# Reading a nanobody interface against a Sel1 repeat protein

A glutamate sits on one helix of our target, a Sel1 repeat family protein from an Oceanospirillaceae bacterium, offering an acidic group beside a stretch of leucines. Our binder is a 122-residue nanobody. The structures and outcomes here are model predictions, and experiments might disagree.

Target: MHSLHPWQSQVLLSYSLEDEVDMSQSGGHEFKLACQYEYQQSYLRAQFWYQTSARKGHHQGQNNLAVIYALGRVEQASPVDALNWLLKSAEQGDPLAKRNLTCLRIDSQTLSNQRFVI

Starting nanobody: EVQLQASGGGFVQPGGSLRLSCAASGSTLSSSAIGWFRQAPGKEREFVSAIINIGVEISYYADSVKGRFTISRDNSKNTVYLQMNSLRAEDTATYYCAPLSDFLSGNRYVYWGQGTQVTVSS

Predicted structure:
């Protein structure tokens, strides 16, 4: 049985170093690097490599990037960005992203404040 | 690109109900997430509701409509519905539907379409 940090959400799940990396997609190497930095709690470096992986379309990278944003691990975190990356990952069939979408709490005022850009 | 078409608007008395439909031609309703938005004259467009369907169904509602509006998706008809109950004068607006990703991107022009008019008046 493990203890959880008081502010960590146990409902949002990330892939870790113990999980098999999907190497059938581009971005698997970057995803693995990101996991190594996250294990070291180097969240800015983890975010950089997760973002590189996610932009290449890697579903595990997209999931983990979204979770970093949703948990506020980086200063520029946005729940809107987290939702968007979870959607991209889940649309590829990622099982953690699908679960995370059911658990993600986004204040409806945050969605109401999002504006269209002309 | 694919355009979503909102329909089902009309005139209704306060307390009444209407059901809006959002239908697409092409790949947009293959998208996992659709949103409803509305704009009253002289006001900015505002978020109303969204539905995400990715094997599970998740719904969001603006506080102003929560408990009165229900969003749903009929995959067999490739259509999203907005059931609006207990309508109020402040719900008067043109209603639009669009992929949620277009809304969330923030940096992309959103295709507005014509929308459908809802008028709540005594």
């Amino acid at each position: 049985m493990h203890s959880l940090h008081p502010w960590q959400s146990q409902v949002l799940l990330s892939y870790s170093l113990e999980d098999e990396v999907d190497m059938s997609q581009s971005g698997g190497h970057e995803f693995k690097l990101a996991c190594q930095y996250e294990y070291q709690q180097s969240y800015l470096r983890a975010q950089f490599w997760y973002q590189t992986s996610a932009r290449k379309g890697h579903h595990q990278g997209q999931n983990n990037l979204a979770v970093i944003y949703a948990l506020g691990r980086v200063e520029q975190a946005s729940p809107v960005d987290a939702l968007n990356w979870l959607l991209k990952s889940a649309e590829q069939g990622d099982p953690l992203a699908k679960r995370n979408l059911t658990c993600l709490r986004i204040d409806s005022q945050t969605l109401s404040n999002q504006r269209f850009v002309i | 690109e694919v355009q979503l078409q909102a329909s089902g608007g009309g005139f209704v008395q306060p307390g009444g109900s209407l059901r809006l439909s959002c239908a697409a031609s092409g790949s947009t309703l293959s998208s996992s997430a659709i949103g409803w938005f509305r704009q009253a004259p002289g006001k900015e467009r505002e978020f109303v509701s969204a539905i995400i369907n990715i094997g599970v169904e998740i719904s969001y509602y603006a506080d102003s409509v929560k408990g009165r509006f229900t969003i749903s998706r009929d995959n067999s008809k490739n259509t999203v519905y907005l059931q609006m109950n207990s309508l109020r004068a402040e719900d008067t607006a043109t209603y639009y539907c669009a992929p949620l990703s277009d809304f969330l991107s923030g940096n992309r022009y959103v295709y507005w379409g014509q929308g459908t008019q809802v008028t709540v008046s005594s």

Numbering is sequential along each chain, without an antibody scheme. Replacements are always in the binder. Each candidate is compared with the parent, the best design so far, and is carried forward only if it does better.

## 1. Positions 32 and 110

Binder S32 hydrogen-bonds to that glutamate, target E91, while V110 has no steady contact. Is the interaction likely reinforced by S to R at position 32 and V to G at 110?

No, it is likely left as is. Despite its complementary charge, R32 only grazes E91, so serine's hydrogen bonds seem dispensable.

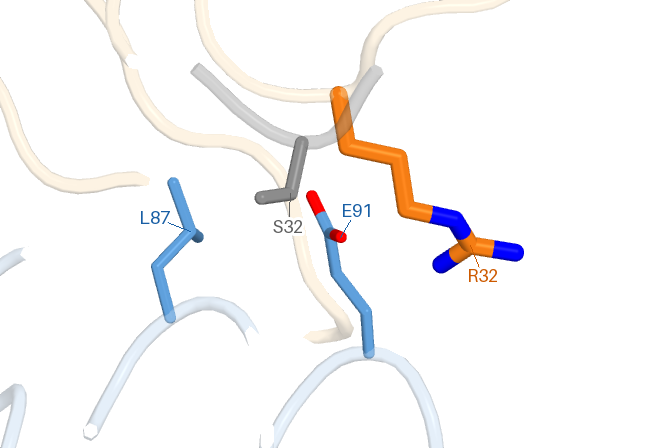
S to R at 32 near target L87 and E91, with the old side chain gray, the new orange and the target blue. The close-ups each come from a single predicted structure, whose polar contacts are dashed; a bond that most other predictions lack is treated as absent in the text.

## 2. Positions 56 and 58

In CDR2, V56 brushes target T102 and I58 rests against L101 and T102. What is the net effect of V to S at position 56 and I to D at 58?

A predicted loss in binding. D58 hardly reaches target L101, and a charged group probably suits that greasy surface poorly.

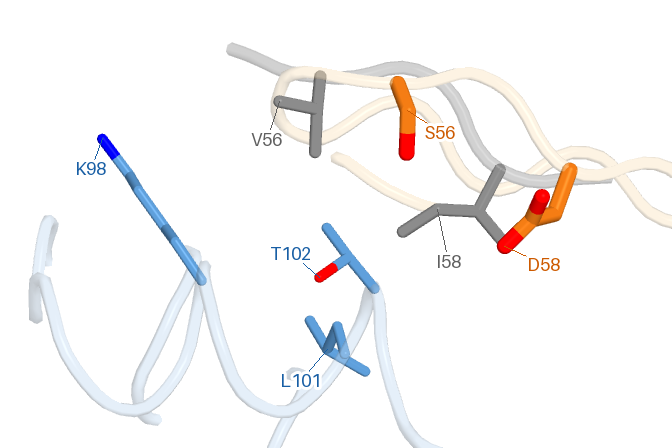
The replacements at 56 and 58 near target K98, L101 and T102.

## 3. Positions 101, 103 and 109

In CDR3, F103 lies against target L111, Q114 and F116, S101 grazes N84, and Y109 has no steady partner. Is affinity gained or lost with S to Y at position 101, F to L at 103 and Y to Q at 109?

The model predicts a loss. The pose shifts, and although the new tyrosine hydrogen-bonds to target E91, L103 keeps only F116. Binder E44 also loses its salt bridge to target R115.

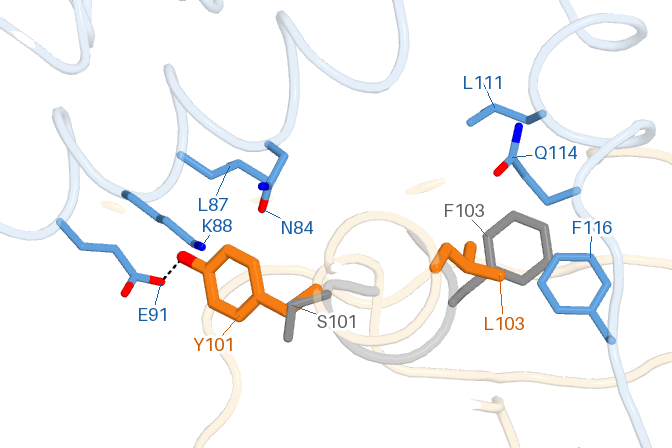
The replacements at 101 and 103, with target residues including E91 and F116.

## 4. Positions 33, 103 and 110

Binder A33 touches target L87. Are A to G at position 33, F to I at 103 and V to I at 110 likely to strengthen the interaction?

No, they likely undermine it. I110 gains a backbone hydrogen bond to target V117, but G33 loses L87 and I103 merely skims Q114. Isoleucine may be too small to stand in for the ring.

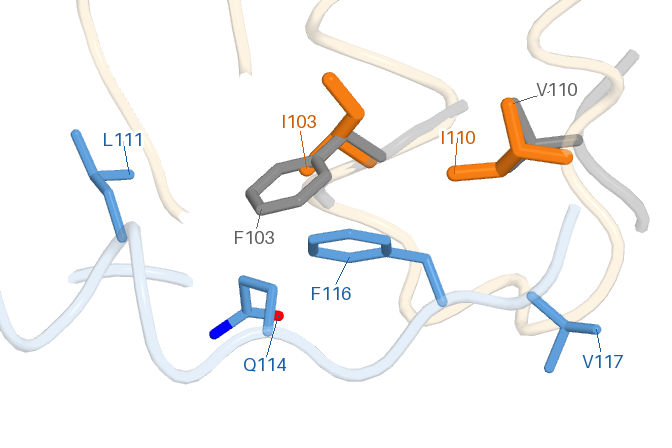
The replacements at 103 and 110 near target L111, Q114, F116 and V117.

## 5. Positions 56, 106 and 109

Binder G106 lightly touches target Q114, R115 and V117. What follows from V to G at position 56, G to Y at 106 and Y to K at 109?

Weaker predicted binding. None of the new residues holds a contact, and the salt bridge to target R115 disappears. The loop may need glycine to approach this stretch.

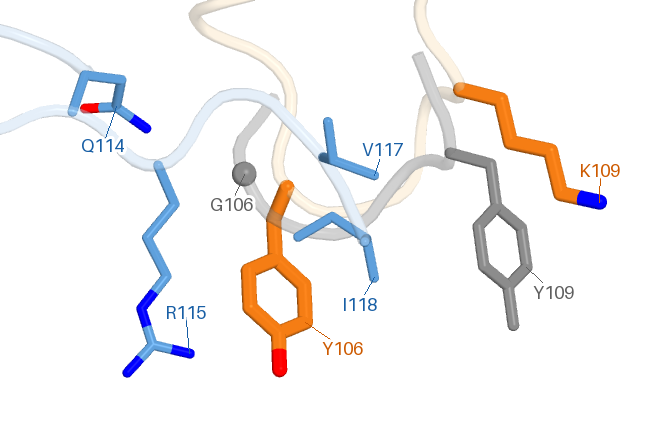
The replacements at 106 and 109 near target Q114, R115, V117 and I118.

## 6. Positions 31, 54 and 106

Binder I54 nestles against target A90, K98 and L101, and S31 grazes E91. Does affinity rise or fall with S to Q at position 31, I to E at 54 and G to V at 106?

It is predicted to fall, and no reliable pose emerges. Putting charge on a largely nonpolar patch is one plausible cause, losing the glycine another.

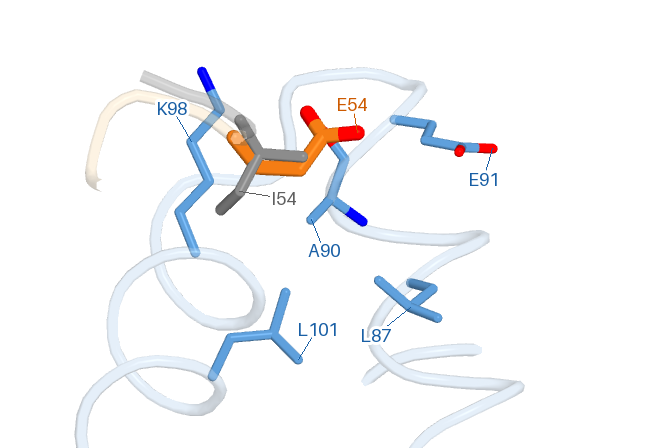
I to E at 54, overlaid on the parent's pose, with target residues including A90, K98 and L101.

## 7. Positions 32 and 103

Binder S32 holds target E91, and F103 covers L111 and F116. Is the interaction likely reinforced by S to H at position 32 and F to N at 103?

No, it is likely weakened, and the model cannot place the binder confidently. Small, polar asparagine is probably a poor cover for those hydrophobic residues.

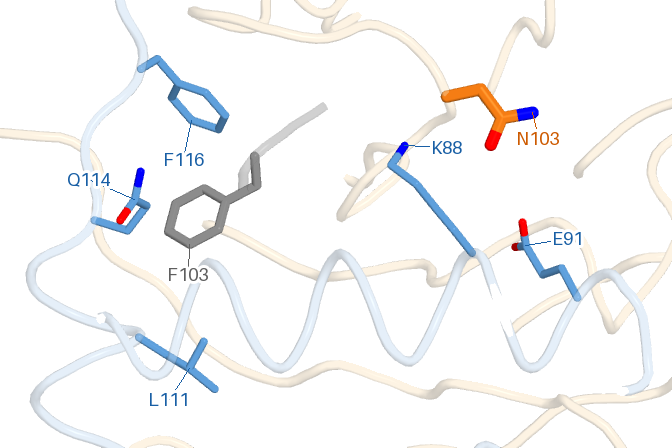
F to N at 103, overlaid on the parent's pose, with target residues including L111 and F116.

## 8. Positions 103 and 104

Next to F103, binder L104 sits against target V80, L83 and N84. What is the net effect of F to Q at position 103 and L to R at 104?

A computed loss, with the binding geometry uncertain. Two adjacent hydrophobic side chains turn polar, which plausibly removes the loop's anchor.

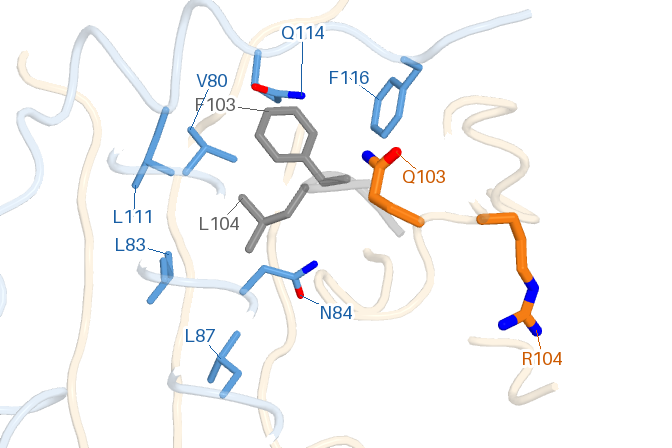
The replacements at 103 and 104, overlaid on the parent's pose, with target residues including V80, L83 and F116.

## 9. Positions 31, 32 and 103

Binder S31 and S32 face target E91, while F103 meets L111, Q114 and F116. Is affinity gained or lost with S to N at position 31, S to Y at 32 and F to W at 103?

A gain is predicted, making this the new parent. Y32 leans on target A90 and E91. W103 retains Q114 and F116 and hydrogen-bonds to the backbone of L111. Tryptophan's broad ring and NH donor plausibly help, though the three replacements share the credit.

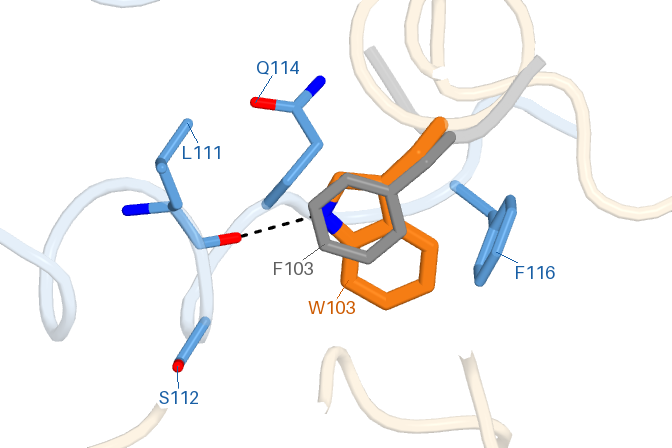
F to W at 103 near target L111, S112, Q114 and F116.

## 10. Positions 105, 106 and 108

Binder G106 now forms a backbone hydrogen bond with target V117, R108 lies along F116 and I118, and S105 brushes N84 and Q114. Are S to Y at position 105, G to L at 106 and R to N at 108 likely to strengthen binding?

No, they likely undermine it. Y105 meets target N84, but the backbone bond goes and the shorter N108 scarcely reaches I118, apparently loosening the hold on the target's tail.

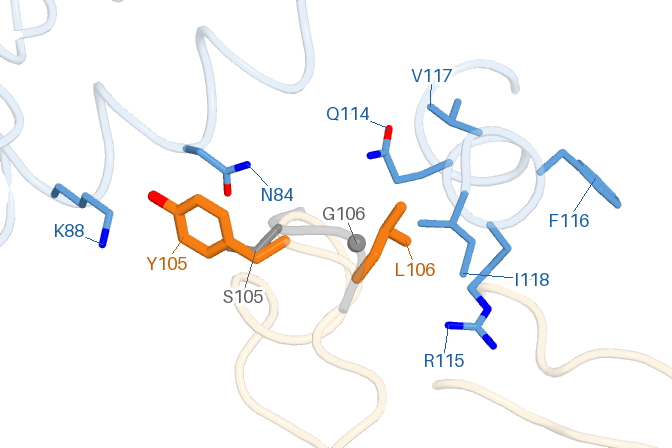
The replacements at 105 and 106, with target residues including N84 and V117.

## 11. Positions 32 and 107

Binder Y32 rests on target A90 and E91, and N107 grazes F116. What comes of Y to R at position 32 and N to D at 107?

No net change in predicted binding. Arginine again makes little contact with target E91, though small gains elsewhere may compensate.

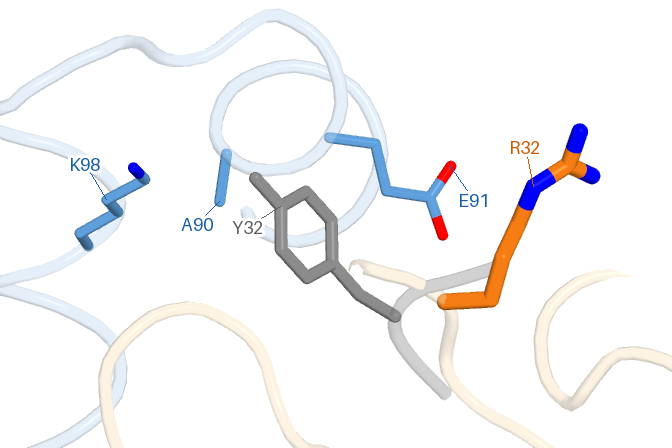
Y to R at 32 near target A90, E91 and K98.

## 12. Positions 104, 106 and 108

Binder L104 contacts target V80, L83 and N84, while G106 and R108 hold the tail. Does affinity rise or fall with L to W at position 104, G to L at 106 and R to M at 108?

Predicted affinity falls sharply, leaving no dependable pose. Extra bulk at 104 and 106 may crowd the loop.

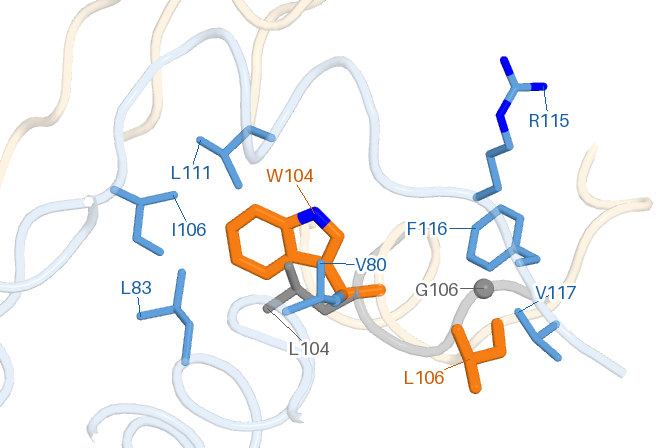
The replacements at 104 and 106, with target residues including V80, L83 and V117.

## 13. Positions 53, 54 and 110

Binder I54 contacts target K98 and L101, whereas N53 and V110 have no steady partners. Is the interaction likely reinforced by N to S at position 53, I to V at 54 and V to G at 110?

Yes, likely so, and this becomes the parent. V54 keeps both contacts as the pose shifts, and binder N31 gains a hydrogen bond to target K98. The smaller side chains may let the nanobody settle differently.

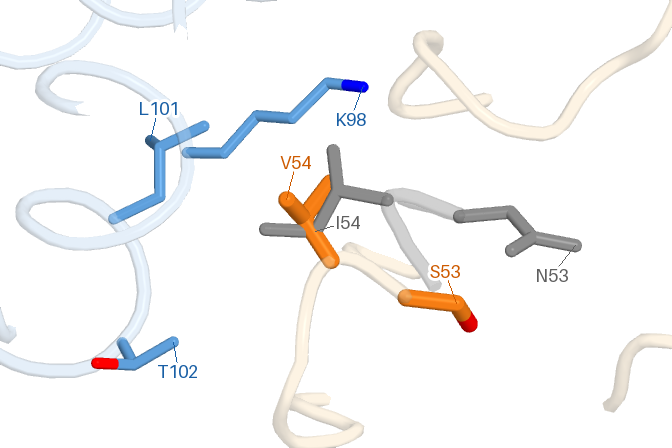
The replacements at 53 and 54 near target K98, L101 and T102.

## 14. Positions 32, 104 and 105

Binder S105 now hydrogen-bonds to target N84 and K88, L104 meets L83, N84 and Q114, and Y32 covers E91. What is the net effect of Y to E at position 32, L to M at 104 and S to A at 105?

A large predicted loss. M104 still packs, but alanine lacks the hydroxyl for those bonds, and E32 probably repels target E91. The bond to target K98 also goes.

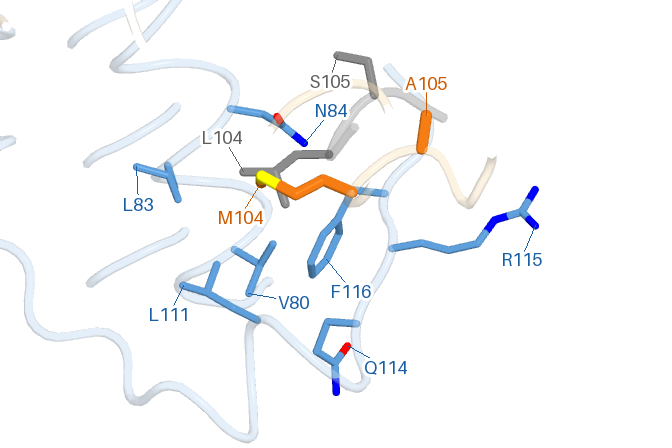
The replacements at 104 and 105, with target residues including V80, L83 and N84.

## 15. Positions 32, 54 and 101

Binder S101 touches target L87 and hydrogen-bonds to E91, Y32 also meets E91, and V54 contacts K98 and L101. Is affinity gained or lost with Y to S at position 32, V to I at 54 and S to I at 101?

The model predicts a steep loss. I54 keeps its partners, but binder positions 31, 32 and 101 all let go of target E91, a likely cause.

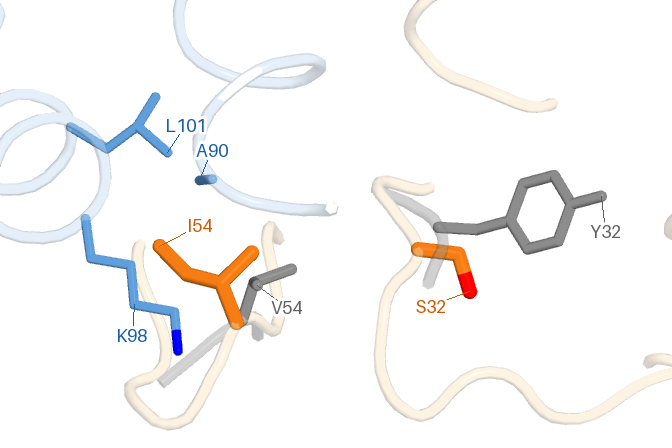
The replacements at 32 and 54, with the parent overlaid on the new pose, near target A90, K98 and L101.

## 16. Positions 55 and 56

Binder V56 rests on target T102, and G55 has no steady contact. Are G to D at position 55 and V to I at 56 likely to strengthen the interaction?

No, they likely leave it unchanged. Both new residues only skim T102, suggesting a tolerant edge of the interface.

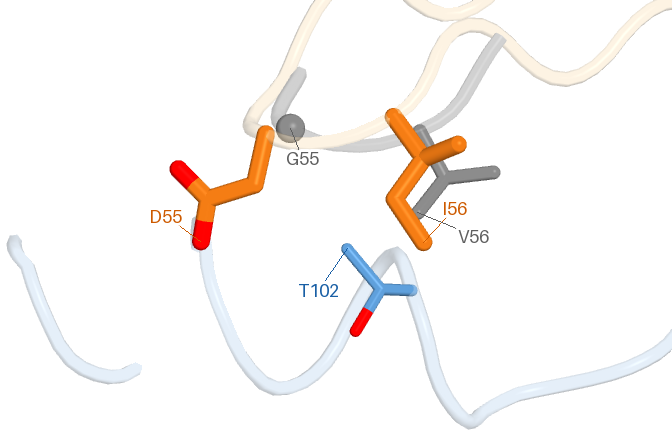
The replacements at 55 and 56 beside target T102.

## 17. Positions 31, 32 and 105

Binder N31 bonds to target K98 and, like Y32, touches E91, while S105 bonds to N84 and K88. What follows from N to E at position 31, Y to K at 32 and S to Y at 105?

Much weaker predicted binding. The pose shifts and E31 loses contact, though K32 still meets target E91. Y105 bonds to target D81 instead, perhaps being too long for serine's place.

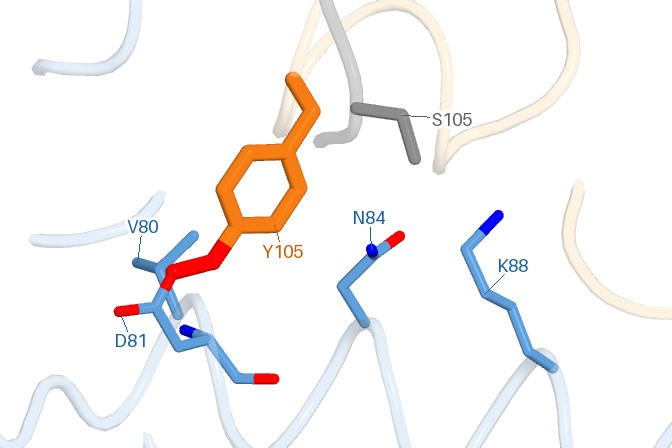
S to Y at 105 near target V80, D81, N84 and K88.

## 18. Positions 56 and 102

Binder V56 contacts target T102, and D102 has no steady partner. Does affinity rise or fall with V to I at position 56 and D to S at 102?

It is predicted to rise, and both replacements are kept. I56 stays on target T102 and S102 makes no steady contact, so the contacts do not explain the gain. Removing a negative charge next to binder S101, which bonds to target E91, may help.

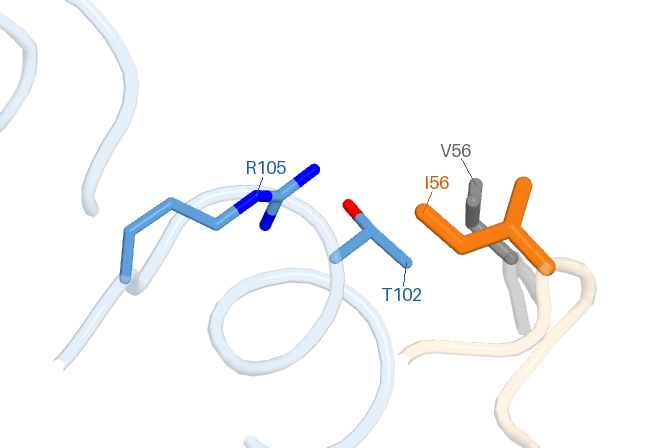
V to I at 56 near target T102 and R105.

## What this target wants

The best design combines candidates 9, 13 and 18, and is predicted to bind far better than the start, with a confidently modelled interface.

Final nanobody: EVQLQASGGGFVQPGGSLRLSCAASGSTLSNYAIGWFRQAPGKEREFVSAIISVGIEISYYADSVKGRFTISRDNSKNTVYLQMNSLRAEDTATYYCAPLSSWLSGNRYGYWGQGTQVTVSS

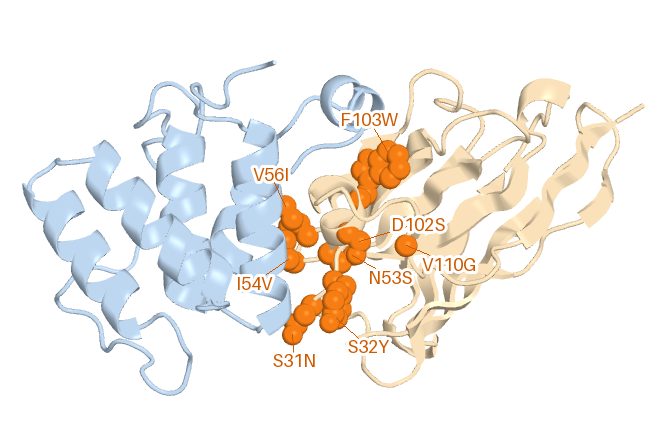
The final complex, with the target pale blue, the binder pale orange and side chains that differ from the start as orange spheres.

Since replacements came in groups, individual preferences remain inferences. In CDR3, the predictions favor a large aromatic at 103 near target Q114, leucine at 104 against V80, L83 and N84, and small hydroxyl side chains at 101 and 105 for E91, N84 and K88. Glycine at 106 and arginine at 108 suit the target's tail.

Elsewhere, they favor binder N31 bonding to target K98, Y32 against E91, and branched hydrophobic residues at 54 and 56 for L101 and T102. Framework F47 and Y60 cover target L111.

They disfavor smaller or polar residues at binder 103, charge at 54, 58 or 104, acids at 31 or 32, and bulk at 101, 105 or 106.